The starting design is a helical minibinder of 91 residues, set against a bacterial HTH HARE-type domain-containing protein.

Target: MEFLDAALTVLGEEGRPLHWTVVQDLALRRGYLDPFAQRDIRKHLLAALARGVRDERVLRHGKGVFALAGTPPTPEGPKGMA

Starting design: SEAEREERLIRRLRRRLRRVLSRRYLRALQHLFRFLFRRYARRQGGRISRREARRMMRQVMIELLRGLLEAHENGEVIDERALLEAEEAEQ

Computed backbone of the complex, before any changes:
């Protein structure tokens, strides 16, 4: 599975914002990524998440925290923008 | 040897992570590492030597542990509950 596809799948399954390390760990545990066949998983996953944000498929909810596009934002979060 | 250097690095990374992650989370990571190694070994079916498989596992562990430590050093907040809940659901 490609990195963005793996990230989107995990974010969809959990249905809430996740830190990228949790996305990585769940993708590894669920078999969506194979660390023995794929190198530099951290680098590629973060690059894929960044692409997902640029393409509006992923939302950035905080430092290192991502959610699937369409996930309701926290209603009381600071509106001052990041 | 390179194996000894890699094992020393893994021990150092774990020691540093003990100060920033819960003991339960670190145990869940150890279970993840064990799970990944078993799955890999089954898929290889003997096509790779035991020594080579252990080396690849050490490199995976170093990569994952470094990523966690770097995230904490960057001030990122890791929600440990998601991994712990997923592990509990699989029990």
């Amino acid at each position: 599975m490609e990195f963005l596809d793996a990230a989107l799948t995990v974010l969809g399954e959990e249905g809430r914002p996740l830190h990228w390390t949790v996305v990585q760990d769940l993708a590894l545990r669920r078999g969506y990524l194979d660390p023995f066949a794929q190198r530099d998983i951290r680098k590629h996953l973060l690059a894929a998440l960044a692409r997902g944000v640029r393409d509006e498929r992923v939302l950035r909810h905080g430092k290192g925290v991502f959610a699937l596009a369409g996930t309701p934002p926290t209603p009381e979060g600071p509106k001052g923008m990041a | 040897s390179e194996a000894e250097r890699e094992e020393r690095l893994i021990r150092r990374l774990r020691r540093r992570l003990r100060r920033v992650l819960s003991r339960r989370y670190l145990r869940a990571l150890q279970h993840l590492f064990r799970f990944l190694f078993r799955r890999y070994a089954r898929r290889q079916g003997g096509r790779i030597s035991r020594r080579e498989a252990r080396r690849m596992m050490r490199q995976v562990m170093i990569e994952l542990l470094r990523g966690l430590l770097e995230a904490h050093e960057n001030g990122e907040v890791i929600d440990e509950r998601a991994l712990l809940e997923a592990e509990e659901a699989e029990q």

All structures here are computer models, and all binding effects are predicted from them rather than measured.

The binder's second helix lies across target D25, L28 and R29, and its R43 forms a salt bridge with target D34. Binder Y40, M56, M57 and V60 gather around F36 in a target loop. The third helix continues past target R42 and T21, and E76, in the binder loop that follows, hydrogen-bonds to target H19 and W20. The fourth helix rests on target V22, D25 and R29. Each candidate is made from the incumbent, the best design so far, and compared with it.

With G67V, the modelled interface deteriorates sharply. Glycine 67, in the third helix, just grazes target W20 and R42, and with valine there the binder can no longer be placed reliably. A branched side chain probably has no room where the backbone comes so close to the target.

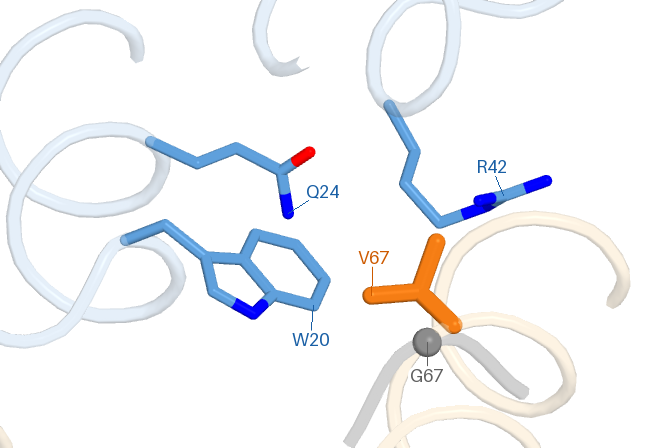
G67V beside target W20, Q24 and R42, with the old side chain in gray, the new one in orange and target residues in blue. Here and below, any dashes link polar atoms that lie close in one sampled model; the discussion ignores those that don't recur across predictions.

G67Q, at the same position, lowers predicted affinity. Glutamine lies against target W20 and R42 and hydrogen-bonds to target Q24, but binder L64 loses its own contact with that residue. A flexible side chain seems easier to accommodate than valine, though it may still prevent a close approach. Glycine stays.

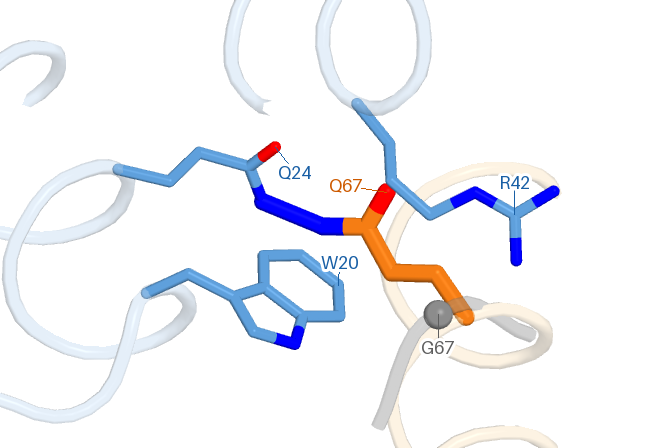
G67Q with target W20, Q24 and R42.

L32D, in the second helix, is expected to hurt. Leucine spans target D25 and R29, whereas aspartate keeps only the arginine, with which it makes a salt bridge. That pairing apparently does not repay the loss of nonpolar surface and the placing of an acid near target D25.

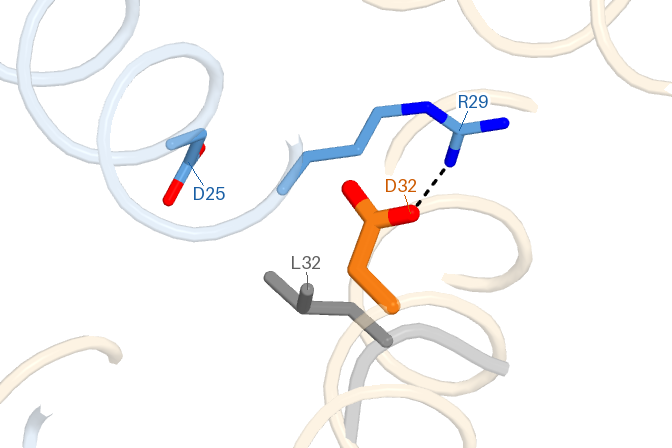
L32D next to target D25 and R29.

Computed binding holds about level with E85W, and the incumbent stands. This fourth-helix glutamate pairs with target R16, while tryptophan finds no lasting partner. The salt bridge therefore looks dispensable, as ion pairs at the edge of an interface often are.

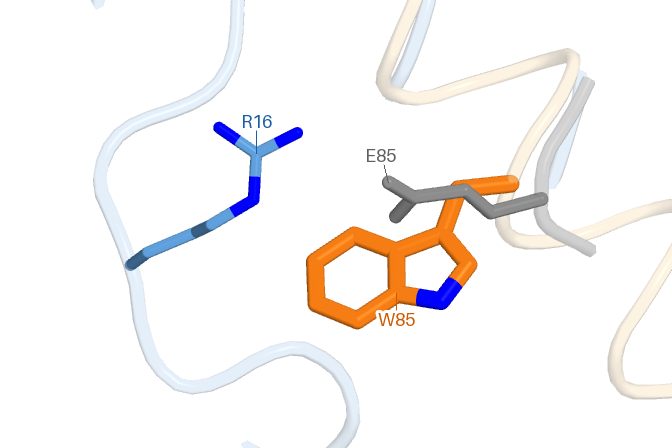
E85W and target R16.

The modelled interface improves with A82P, and this candidate becomes the incumbent. Alanine and proline both sit against target V22, and binder R39 loses a hydrogen bond to the backbone of target L28, so the contacts do not explain the gain. Proline may fit the valine more snugly, or its restricted backbone may steady the early part of the fourth helix.

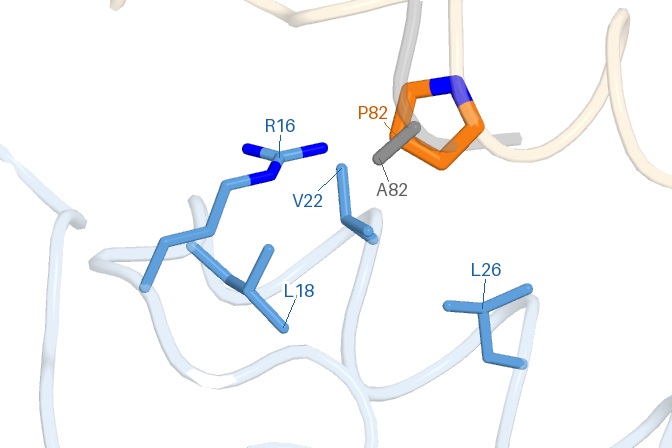
A82P among target R16, L18, V22 and L26.

For E76Y, predicted affinity is lower. Tyrosine makes contact with target H19, W20 and K63, but lacks the hydrogen bonds that the loop glutamate makes to the histidine and tryptophan. Both rings can donate hydrogen bonds, so a carboxylate plausibly suits them better than more aromatic surface does.

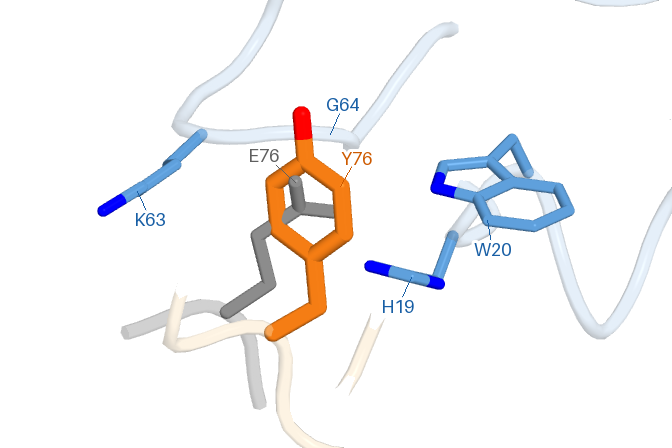
E76Y with target H19, W20, K63 and G64.

L29G sends computed binding down. This second-helix leucine only brushes target D25, and glycine loses even that. The hydrogen bond from binder Y25 to target D25 also goes, and binder P82 leaves target V22 for target R16. Since glycine favors helices poorly, I suspect a looser helix matters more than the small contact lost.

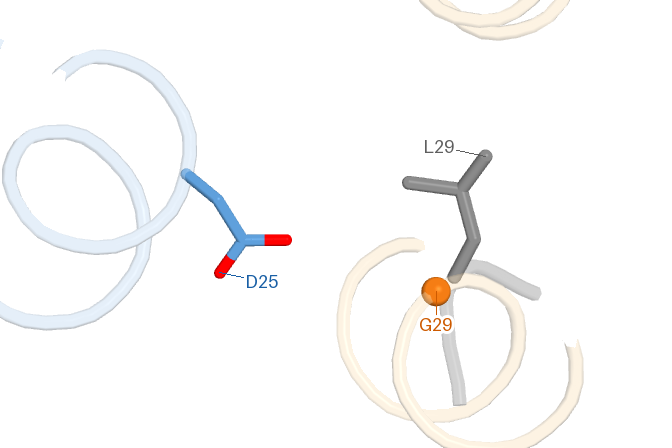
L29G near target D25.

The loop mutation I78F makes the modelled interface deteriorate. Isoleucine lightly touches target H19 and T21, and phenylalanine meets both more fully. There are new contacts along the fourth helix too, but binder Y25 loses its hydrogen bond to target D25. The larger ring may nudge the binder into a poorer overall fit.

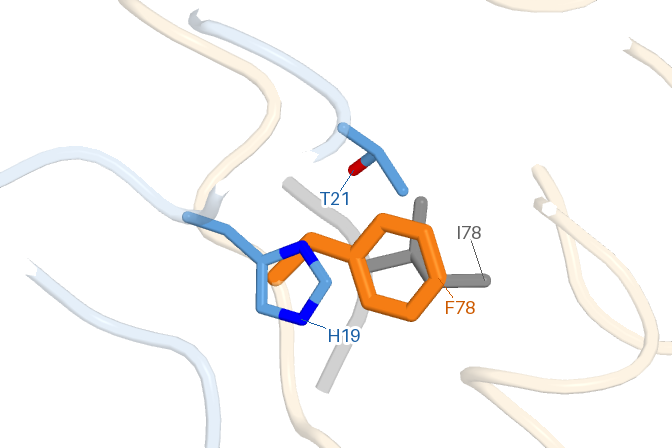
I78F beside target H19 and T21.

Predicted affinity is far lower with P82W. Tryptophan keeps proline's contact with target V22 and reaches target L26 as well, while binder L36 parts from target P35. Those changes hardly account for so large a drop. As alanine and proline both do much better, the likely reading is that this site needs a compact residue.

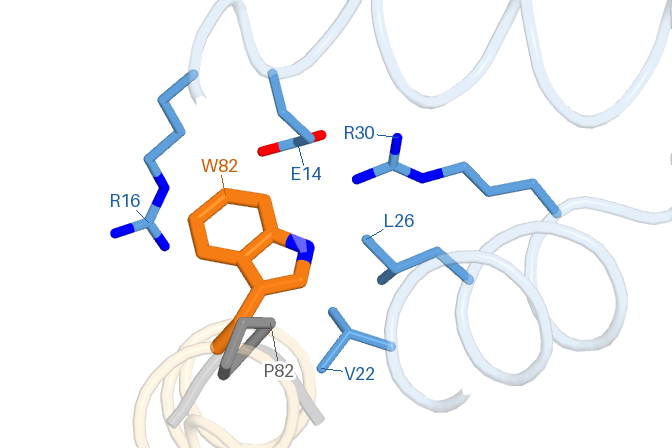
P82W among target E14, R16, V22, L26 and R30.

Computed binding goes down with A71T. In the incumbent, this third-helix alanine rests on target W20, whereas threonine only skims target H19, W20 and T21. Its branched, polar side chain probably sits less well against the indole than a methyl group, and is also less at home in a helix.

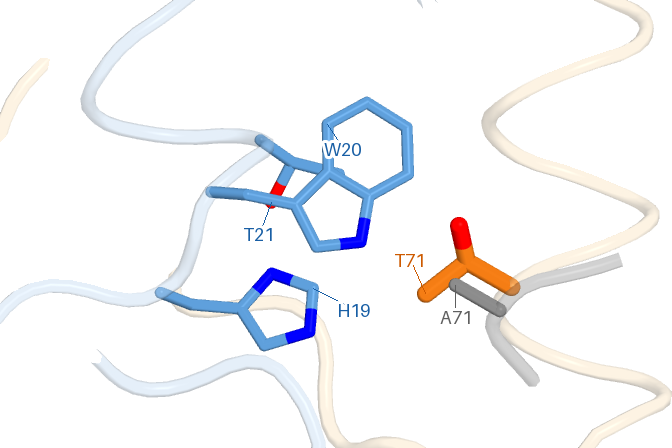
A71T with target H19, W20 and T21.

N74Y, at the end of the third helix, is expected to hurt. Both the incumbent's asparagine and the new tyrosine make only glancing contact with target K63, so there is no clear local cause. Contacts elsewhere come and go, and the losses include binder A71 against target W20 and binder E90 against target R29.

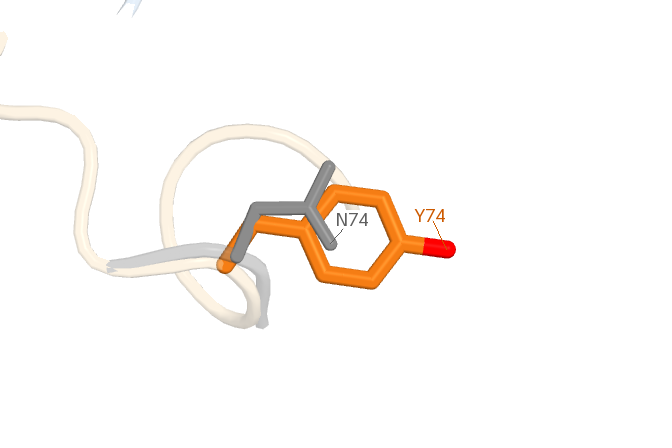
N74Y, with no target residue near enough to draw.

The I78T candidate has lower predicted affinity, and the binder shifts on the target. Threonine gives up isoleucine's light contact with target H19 and T21. Binder E76 also loses its hydrogen bond to that histidine, and binder L68 leaves target T21. With both a larger and a smaller, polar replacement faring worse, isoleucine may act as a nonpolar spacer that positions the loop.

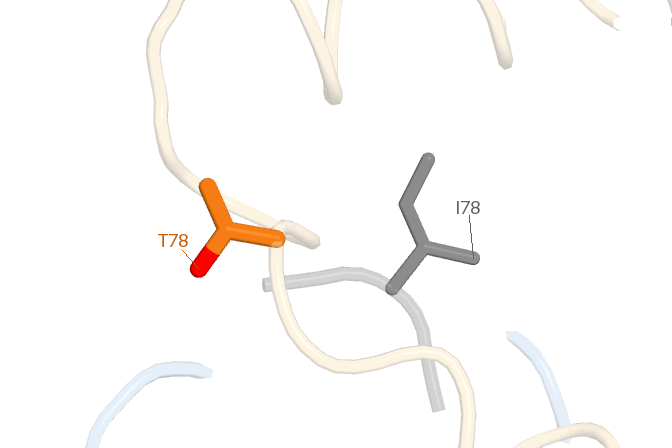
I78T, with the old binder laid onto the new pose and no target residue close enough to show.

A53F leaves the modelled interface about as good as before and is not kept. Neither side chain at this third-helix position has a persistent contact with the target. Binder F37 takes over from binder M57 against target F36, apparently an even trade.

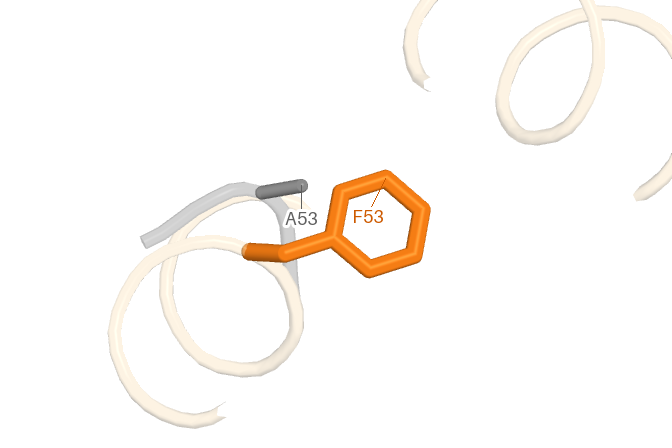
A53F, with no target residue within drawing range.

With L32F, predicted affinity is higher, and the mutation joins A82P in the incumbent. Leucine in the preceding incumbent contacts only target R29, while phenylalanine covers target D25 too. A broad ring is a plausible partner for the long side chain and flat guanidinium of arginine. Binder Y40 also gains hydrogen bonds to the backbone of target L28 and L33, although other contacts go, including the bond from binder Y25 to target D25.

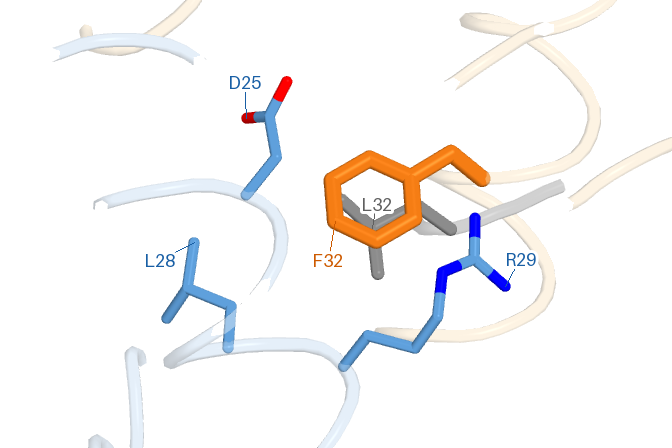
L32F against target D25, L28 and R29.

The modelled interface deteriorates with L36M. Both residues reach from the second helix to target L28, and no other contact changes to explain the result. Perhaps leucine's branched shape fits better, or the more flexible methionine costs more to hold still.

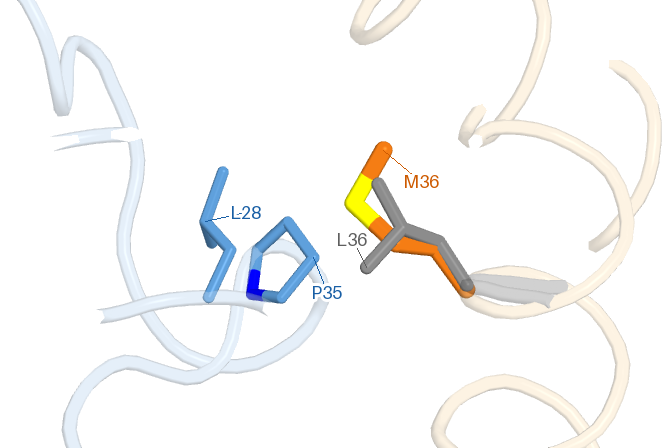
L36M beside target L28 and P35.

F33V is expected to help, and it is carried forward. Phenylalanine here has no stable contact with the target, and valine only just reaches target F36. The neighbors change more: binder F32 now meets target L28, and binder L36 adds target P35 and F36, while binder Y40 gives up its recent hydrogen bonds. Removing bulk may let the second helix settle closer to this nonpolar patch.

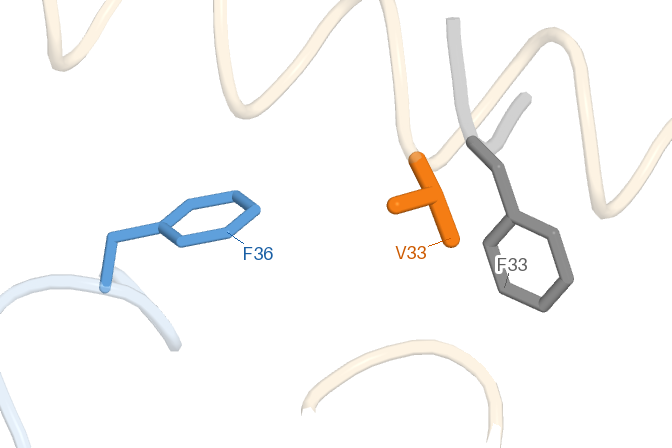
F33V and target F36.

Predicted affinity is essentially unchanged by F35E, so the incumbent remains. Phenylalanine lies against target R29, and glutamate, despite its complementary charge, forms no lasting contact. This position seems to contribute little.

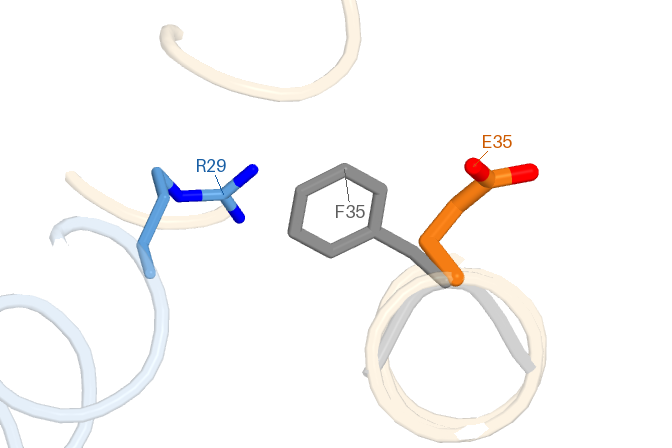
F35E near target R29.

The best design overall combines A82P, L32F and F33V. Its computed binding is far better than that of the start, and its interface is modelled with confidence.

Final design: SEAEREERLIRRLRRRLRRVLSRRYLRALQHFVRFLFRRYARRQGGRISRREARRMMRQVMIELLRGLLEAHENGEVIDERPLLEAEEAEQ

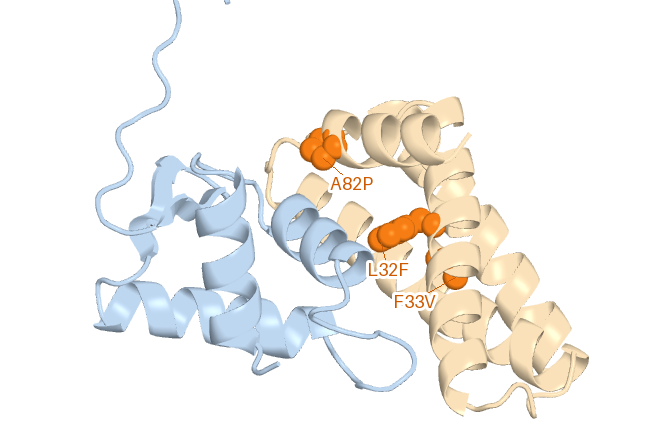
The whole final complex, with the target in pale blue, the binder in pale orange and the side chains of L32F, F33V and A82P as orange spheres.

Against this target, the predictions favor close nonpolar cover of target L28, P35 and F36 and the side chain of target R29. On the binder, that means an aromatic ring at 32, leucine at 36 and a modest side chain such as valine at 33. Binder F37, Y40, M56, M57 and V60 surround target F36, and salt bridges link binder R43 to target D34, binder E63 and E70 to target R42, and binder E90 to target R29, though no candidate tests these positions directly.

Around target H19, W20, T21 and V22, the predictions favor a tight fit: on the binder, glycine at 67, alanine at 71, proline at 82, isoleucine at 78 and a hydrogen-bonding glutamate at 76. They disfavor added bulk at 67, 71, 78 and 82, apart from that compact proline, as well as threonine at 78, tyrosine at 74 or 76, aspartate at 32, methionine at 36 and glycine at 29. Binder positions 35, 53 and 85 tolerate the mutations tried. Extra contacts alone are a poor guide here, since several larger side chains touch more of the target and still lower predicted affinity.